# Remodelling a three-stranded minibinder against an ASCH domain

Target, an ASCH domain-containing protein from Micrococcales (possibly one domain of it): MPVQQQVIEFHPRHRAAVLNGTKTLTVRWNEAITVGAAWLAFDPAGREMLDGVVLKIQRFPLNKLTAAAVRAPENTDMAEYVRQLRENYYPSMPTDALLDVVHFRIQGPQHR

Starting design, a 79-residue minibinder: MKTKKEKLDEAFEKHKKIAEKEGLTMMLIALELAREVLEKQNPRVVLIEFEEKGKTRYLLIKLDKKGELVYFGIVEKIN

Computed backbone of the complex, before any changes:
């Protein structure tokens, strides 16, 4: 039977950091992401995907998202963080949105 | 000028016709699943794994952030 595979898309600039393990967190809105295996995609024009896994998902209202939750410096302006998230990625995001803090990693030499 | 929905529907119809002509039952089911995923989850990338005639294949659909169709196809490998 056909099976949907989970895919998480990233901007190409993040490929190196995801591959070397320094980027292991991403903030999403209104994306159907669950714990488990996930393909990591970086090129909108290409077909390359890396083998990854979602380890946990933490959900926050916009006004409850903290710098600690996103592994940002303690004095980060979180109102500006949320504003840039809305402007750059989610222009239709409502004020009562719930954000997912997705913890993931690239998988090692295992096959899927 | 074609709308975003019209471009996507055309791609679905094209592949449905190919699958029907070639008797590719699992591809038809994969196309229906992809349509449901797009409707219910509103994703930018849909990837459906299926087996047909003893081979593993993937239906890959990619949309840009404006919702325009970027890629629609059946592939044997995704990495």
């Amino acid at each position: 039977m056909p099976v949907q595979q989970q895919v998480i898309e990233f901007h190409p600039r993040h490929r190196a950091a995801v591959l070397n393990g320094t980027k292991t967190l991403t903030v999403r809105w209104n994306e159907a992401i669950t714990v488990g295996a996930a393909w990591l995609a970086f090129d909108p024009a290409g077909r390359e995907m890396l083998d990854g896994v979602v380890l946990k998902i933490q959900r926050f209202p916009l006004n409850k998202l903290t710098a600690a939750a996103v592994r940002a410096p303690e004095n980060t302006d979180m109102a500006e963080y949320v504003r840039q998230l809305r402007e750059n990625y989610y222009p239709s995001m409502p004020t009562d949105a719930l954000l997912d803090v997705v913890h993931f990693r690239i998988q090692g030499p295992q096959h899927r | 000028m074609k709308t975003k929905k019209e471009k996507l529907d055309e791609a679905f119809e094209k592949h449905k016709k190919i699958a029907e002509k070639e008797g590719l039952t699992m591809m038809l089911i994969a196309l229906e699943l992809a349509r449901e995923v797009l409707e219910k989850q509103n994703p930018r990338v849909v990837l459906i794994e299926f087996e047909e005639k003893g081979k593993t294949r993937y239906l890959l659909i990619k949309l840009d952030k404006k919702g325009e169709l970027v890629y629609f196809g059946i592939v044997e490998k995704i990495n």

No laboratory measurement stands behind this account: the structures and the effects on binding are all computed.

## The target site

The starting design covers a mostly oily patch with charged edges. On the target, the first residues (P2, V3, Q4, Q5) run into a strand carrying V7 and E9. W39 lies on another strand, and a loop from D43 to M49 closes the site, with R47 adding positive charge.

The binder meets this surface with one helix and three strands. Helix 2 sets I29, A30 and L33 against P2, while Q41 hydrogen-bonds to Q4. In the loop that follows, R44 forms a salt bridge with E9. Strand 1 (V45 to F50) runs along V3, Q5 and V7, strands 2 and 3 cover the D43–M49 loop, and I78 near the C-terminus reaches W39 and M49.

Each mutant below is compared with the working design, meaning the best design so far.

## Strand 1 and the C-terminal loop

When V45G + F50I + I78K is introduced into the working design, predicted binding declines sharply. V45 packs on V7 and E9, and G45 touches neither. I50 keeps only a slight contact with P2, where F50 packs firmly, and K78 loses both the packing on W39 and the backbone hydrogen bond with M49. Y58 gains W39, but L33 lets go of P2 and V3, and Q41 of Q4. Glycine has no side chain to cover V7, a likely part of the loss. The working design is unchanged.

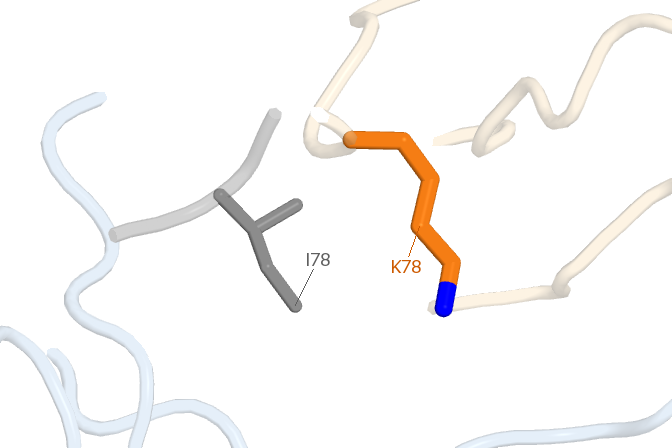
Close-up of I78K with the old binder laid onto the new pose, the old side chain in gray and the new one in orange; target residues are colored blue, but none is close enough to be drawn. Here and below, any dashes link polar atoms that lie close in one sampled model; some don't hold up in repeat predictions, and the text doesn't count them.

For V45R + L60M, the predicted change in binding is a large decrease. V45 packs on V7 and E9 from strand 1, and L60 packs on R47 and M49 from strand 2. The model finds no reliable placement for the mutant, so its new contacts are unknown. Arginine could in principle attract E9, but it is a long, charged replacement for a small oily residue beside V7, which may be the problem. The working design stays as it is.

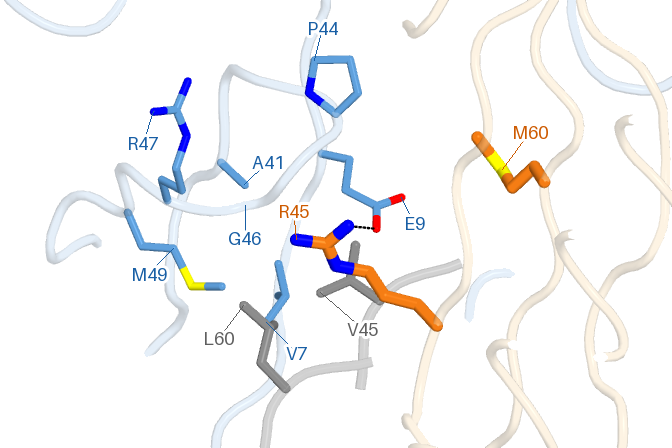
Close-up of V45R and L60M, with V7, E9, A41, P44, G46, R47 and M49 of the target.

If Q41R + R44M is made, the binder is expected to bind the target far worse. Q41, late in helix 2, hydrogen-bonds to Q4, and R44 pairs with E9. The model cannot place the mutant with confidence. Methionine has no charge to offer E9, but the share of each replacement cannot be separated. Neither is kept.

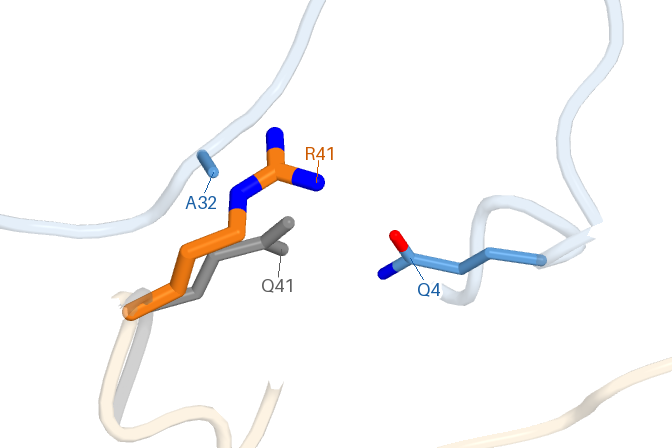
Close-up of Q41R laid onto the earlier design's pose, with Q4 and A32 of the target.

The mutant L47D + I78M is predicted to be a much looser binder than the working design. L47 is central to strand 1: its backbone hydrogen-bonds with that of Q5, and its side chain packs on Q5, V7 and W39. I78 also packs on W39. No dependable pose emerges. Short, acidic aspartate probably cannot replace leucine's oily contact with V7 and W39. The mutant is set aside.

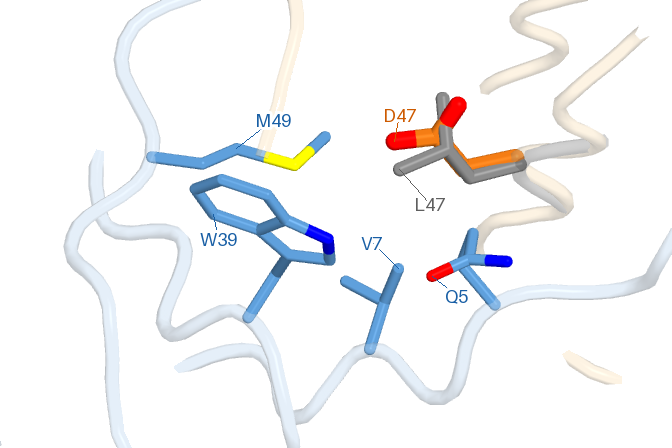
Close-up of L47D laid onto the earlier design's pose, with Q5, V7, W39 and M49 of the target.

## Helix 2 and its junction with strand 1

The mutant L33A + Q41M + E49N is classed, by prediction, as affinity-reducing. A33 loses the packing of L33 on P2 and V3. M41 gives up the hydrogen bond to Q4 and packs on A32 instead. N49 keeps both the backbone hydrogen bond with V3 and the packing on Q5, so the contacts give no reason to blame it. Alanine's small side chain leaves P2 and V3 less covered, which may explain part of the decline. The working design does not change.

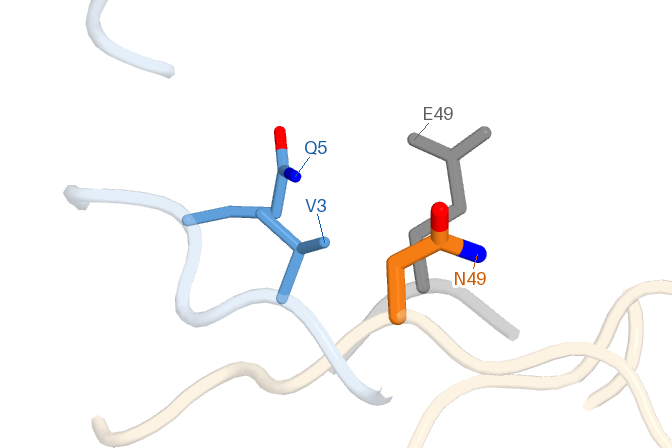
Close-up of E49N, with V3 and Q5 of the target.

The predicted binding verdict for L47F + E49D in the binder is much worsened. These strand 1 residues both pair with the target through their backbones, L47 with Q5 and E49 with V3, and E49 also packs on Q5. The mutant's pose is too uncertain to read. Phenylalanine's broad ring may suit the space beside V7 and W39 less well than leucine, though E49D could also contribute. Both replacements are dropped.

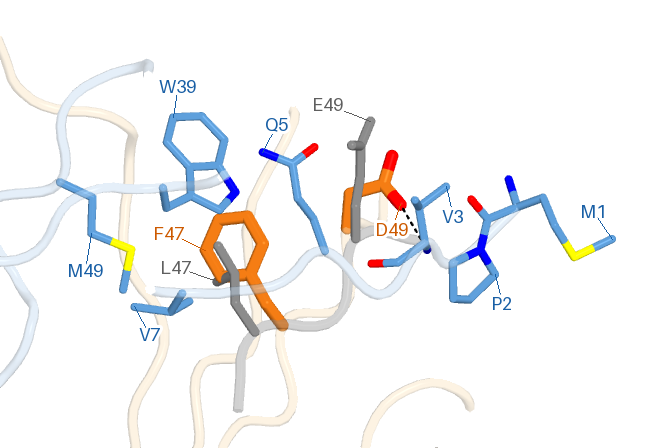
Close-up of L47F and E49D, with M1, P2, V3, Q5, V7, W39 and M49 of the target.

When R44K + F50M + I78E is introduced into the working design, predicted binding declines. K44 keeps the positive charge but makes only slight contact with E9, and E78 loses W39 and M49. M50 still packs on P2. Elsewhere M26 gains P2 and K77 gains W39. The weakened contacts at 44 and 78 together fit the decline, but neither can be singled out. The working design remains in place.

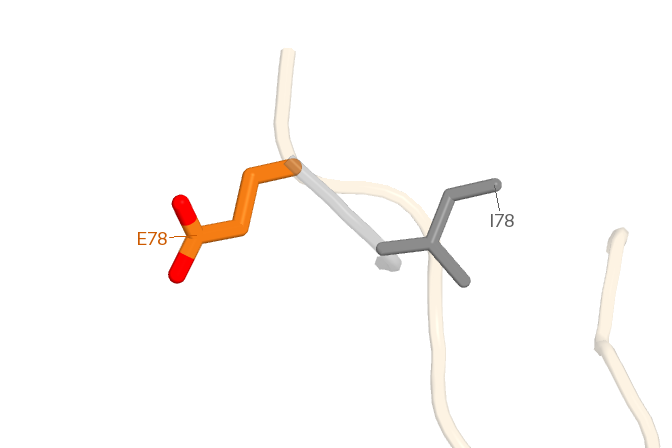
Close-up of I78E with the old binder laid onto the new pose; no target residue is close enough to be drawn.

For L47Y + Y71R + V75I, the predicted change in binding is a large decrease. L47 covers V7 and W39, while Y71 and V75, on strand 3, both pack on R47. The modelled pose is not trustworthy. R71 would set a positive charge near the target's own R47, and repulsion there is a plausible contributor. None of the three is carried forward.

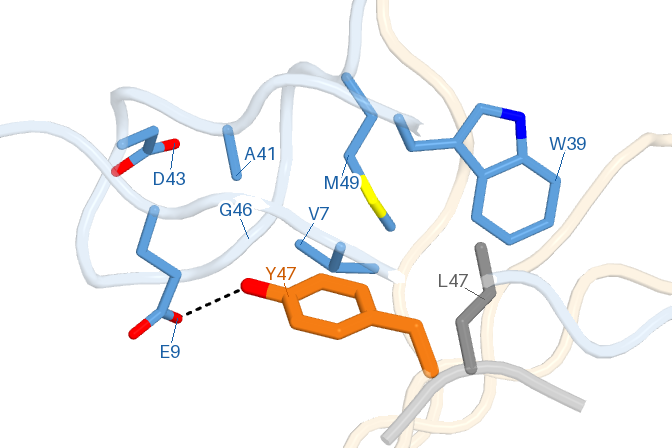
Close-up of L47Y, with V7, E9, W39, A41, D43, G46 and M49 of the target.

If L33V + R44N is made, the binder is expected to bind the target about equally well. V33 makes only a light contact with P2, and N44 a light one with E9 in place of the salt bridge. M26, also on helix 2, now packs on M1 and P2, which may make up for what is lost. With no predicted gain, the working design stands.

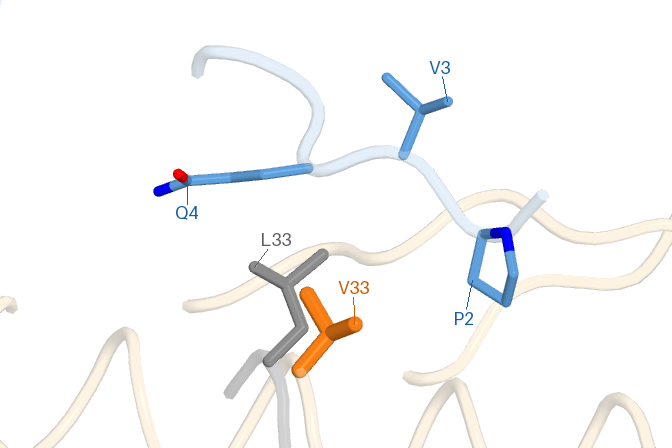
Close-up of L33V, with P2, V3 and Q4 of the target.

## Strands 2 and 3 over the D43–M49 loop

The mutant I29Y + Q41S + L60V is predicted to be a far looser binder than the working design. I29 packs on P2, Q41 hydrogen-bonds to Q4, and L60 packs on R47 and M49. The new arrangement cannot be modelled confidently. Valine is shorter than leucine and may cover R47 and M49 less fully, but the two helix replacements are equally open to suspicion. The mutant is not adopted.

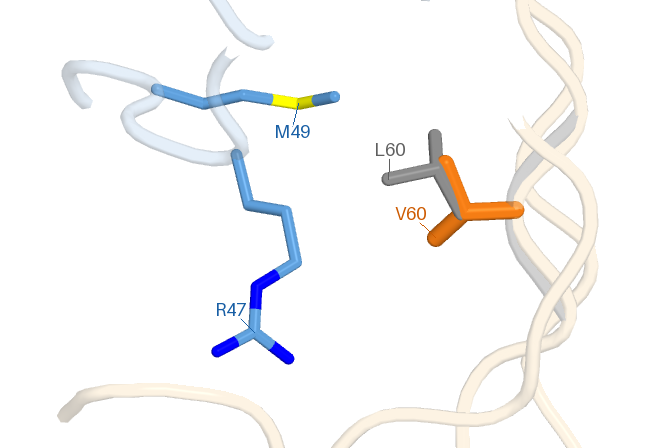
Close-up of L60V laid onto the earlier design's pose, with R47 and M49 of the target.

The mutant R44G + V75Q is classed as strongly affinity-reducing, again by prediction. R44 holds E9 through a salt bridge, and V75 packs on R47. The model gives no firm pose. Glycine removes the side chain facing E9 altogether, a possible cause, though V75Q cannot be excluded. The working design is retained.

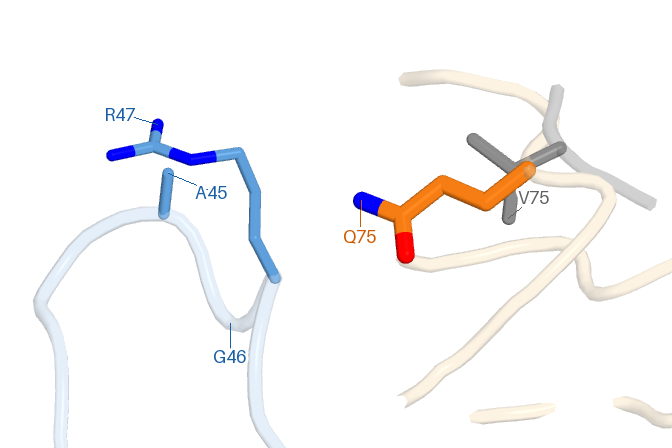
Close-up of V75Q, with A45, G46 and R47 of the target.

The predicted binding verdict for I48M + K62R + I78K in the binder is steady. M48 keeps P2 and Q4 and adds V3. The side chain of R62 still hydrogen-bonds to the backbone of D43 and G46 and packs on P44, and it adds a salt bridge with E9 and packing on M49. K78 loses W39 and M49, while Y58 takes up W39. M26 gains M1 and P2, and L33 loses V3. The new contacts may simply offset the lost ones. The working design is kept.

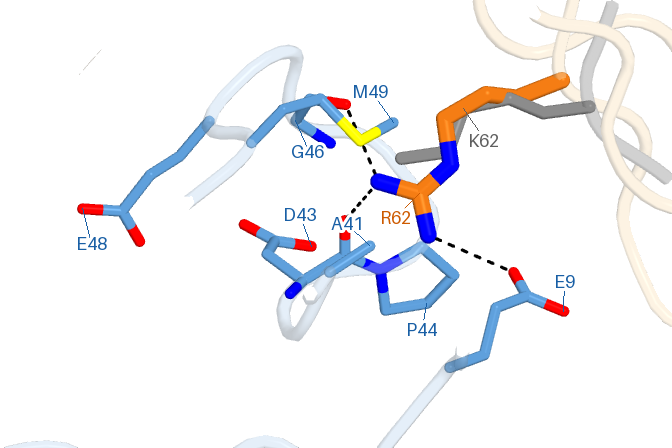
Close-up of K62R, with E9, A41, D43, P44, G46, E48 and M49 of the target.

When K65R + V75L is introduced into the working design, predicted binding improves. Position 65 lies in a loop at the edge: K65 grazes N88, and R65 grazes H11, N88 and Y89. L75 packs on R47 as V75 does, and I78 now packs on M49. Leucine's larger oily side chain may help this corner fit more closely, but the pair is not separated. Both replacements enter the working design.

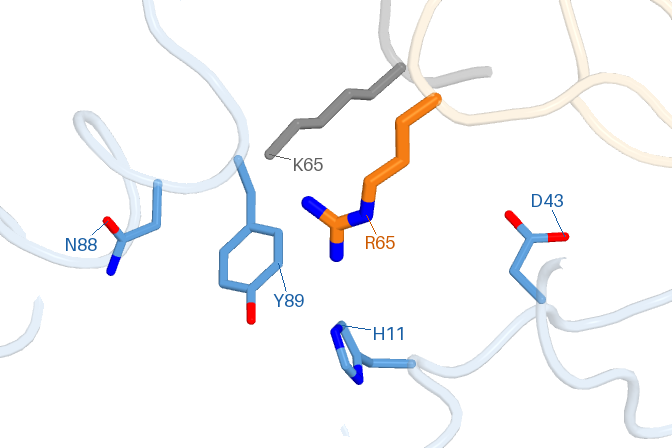
Close-up of K65R, with H11, D43, N88 and Y89 of the target.

## Across the strands and back to the helix

For L47R + F50Y + R65L, the model predicts no clear change in binding. The whole pose shifts. R47 of the binder packs on W39 and M49, and its side chain hydrogen-bonds to the backbone of G46, but the pairing with Q5 and the packing on V7 are gone. Y50 keeps P2, and L65 packs on Y90. R44 forms a salt bridge with E31, and Y58 gains A45 and G46, while A30 loses P2 and L33 loses P2 and V3. Gains and losses may roughly cancel. The working design keeps L47, F50 and R65.

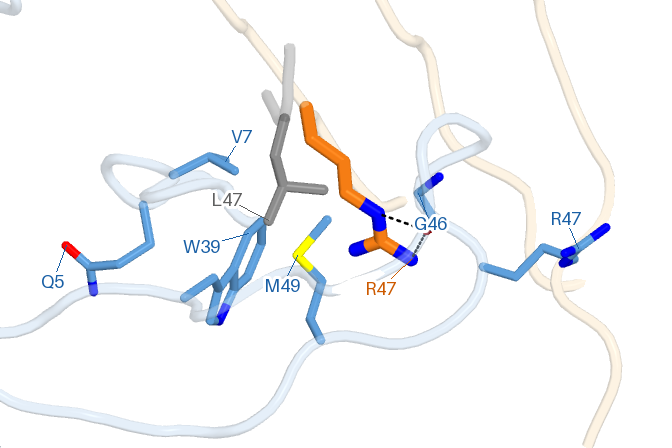
Close-up of L47R, with Q5, V7, W39, G46, R47 and M49 of the target.

If A30L + Q41H + N79L is made, the binder is expected to bind the target far worse. A30 packs on P2, Q41 hydrogen-bonds to Q4, and N79 only grazes M49. The mutant's pose is unreliable. Leucine is much bulkier than alanine and may crowd the helix against P2, though Q41H could also matter. All three are left out.

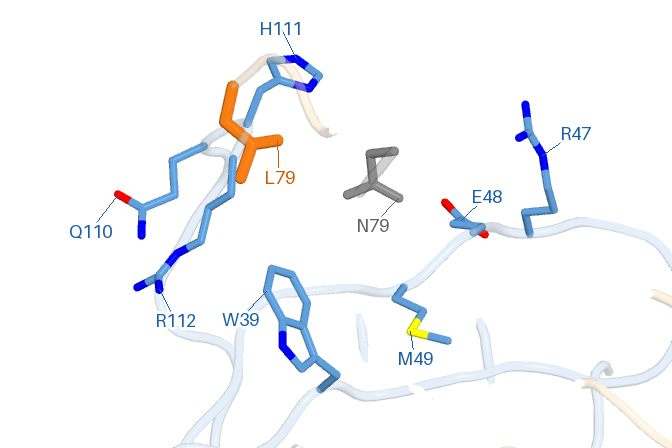
Close-up of N79L laid onto the earlier design's pose, with W39, R47, E48, M49, Q110, H111 and R112 of the target.

The mutant A30L + F50L + Y71M is predicted to be a far looser binder than the working design. A30 and F50 both pack on P2, and Y71 packs on R47. Once more no pose can be trusted. F50L and Y71M each remove an aromatic ring from the interface, which may add to any crowding from L30. The working design is unaltered.

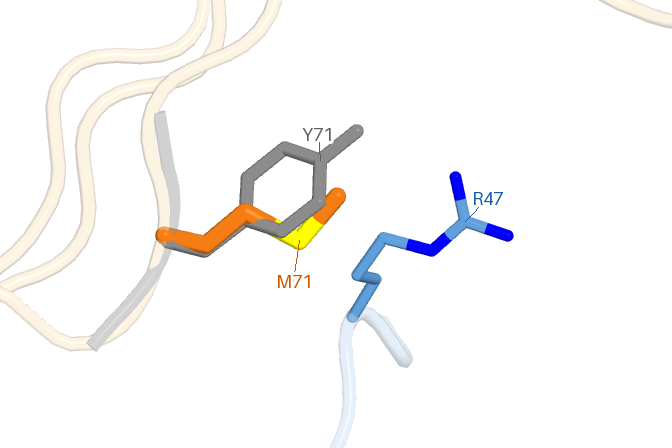
Close-up of Y71M laid onto the earlier design's pose, with R47 of the target.

The mutant M27R + F50Y + I78L is classed, by prediction, as affinity-enhancing. Position 27 on helix 2 has no steady target contact before or after. Y50 still packs on P2, and L78 still packs on W39 and M49. The visible gains come from neighbors: E49 adds a hydrogen bond to Q5, and V70 packs on P44. These fit the improvement, but the contacts do not show which replacement brings it. All three join R65 and L75 in the working design.

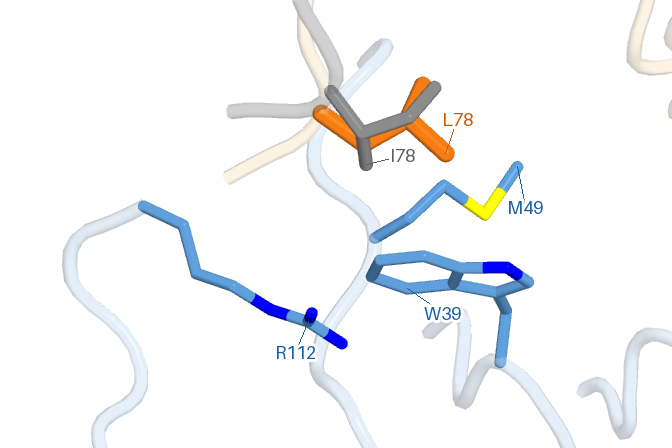
Close-up of I78L, with W39, M49 and R112 of the target.

The predicted binding verdict for L60F + K62N in the binder is much worsened. F60 keeps M49 but loses R47. N62 still packs on P44 but loses the hydrogen bonds that the K62 side chain makes to the backbone of D43 and G46. R65 gains packing on Y89. Asparagine is shorter than lysine and uncharged, so it probably cannot replace those bonds. Neither replacement is adopted.

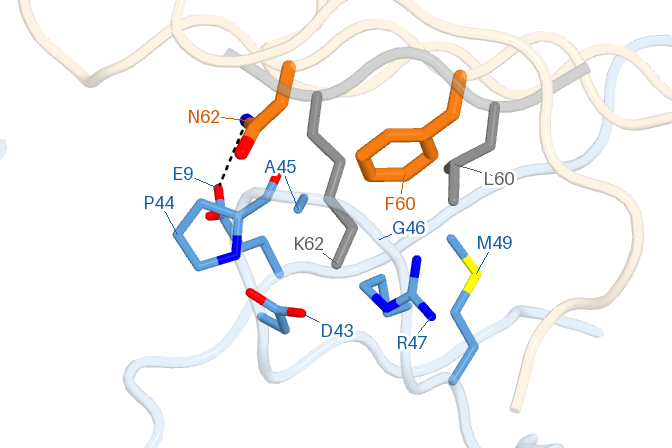
Close-up of K62N and L60F, with E9, D43, P44, A45, G46, R47 and M49 of the target.

## The final interface

The overall best is the working design carrying M27R, F50Y, K65R, V75L and I78L, predicted to bind better than the starting design.

Final design: MKTKKEKLDEAFEKHKKIAEKEGLTMRLIALELAREVLEKQNPRVVLIEYEEKGKTRYLLIKLDRKGELVYFGILEKLN

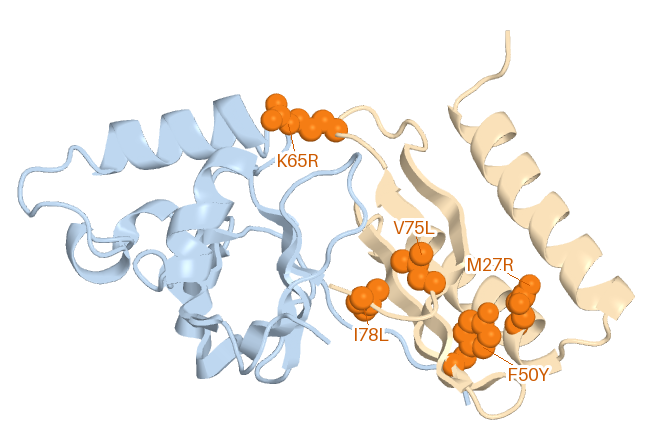
The whole final complex, target in pale blue and binder in pale orange, with the side chains that differ from the start shown as orange spheres.

## What this target wants from a binder

Every mutant combines replacements, so these lessons are what the predictions favor, not isolated effects.

The center wants oily side chains of the right size. V45 covers V7 and E9, and both glycine and arginine there accompany large predicted losses. L47 covers V7 and W39; aspartate, phenylalanine and tyrosine all appear in much weaker mutants, while arginine holds steady only in a shifted pose. L60 suits R47 and M49, and methionine, valine and phenylalanine all coincide with large losses.

Around P2, the helix favors a small residue at 30 and a fair-sized oily one at 33, where valine is tolerated in one mutant but alanine accompanies a decline. Position 50 favors an aromatic ring, phenylalanine or tyrosine. Q41 looks worth keeping for Q4, since all four of its replacements sit in weaker mutants.

Over the loop, position 62 wants a long, positive side chain to reach the backbone of D43 and G46: arginine holds, while asparagine accompanies a large loss. Y71 and L75 suit R47. At 78, leucine serves W39 and M49 well; lysine is tolerated once, alongside K62R. R44 matches the charge of E9, yet the mutant with asparagine there holds steady, so that salt bridge may not be essential.

The predictions advise against shrinking or charging the strand 1 center, adding bulk at A30, and shortening K62.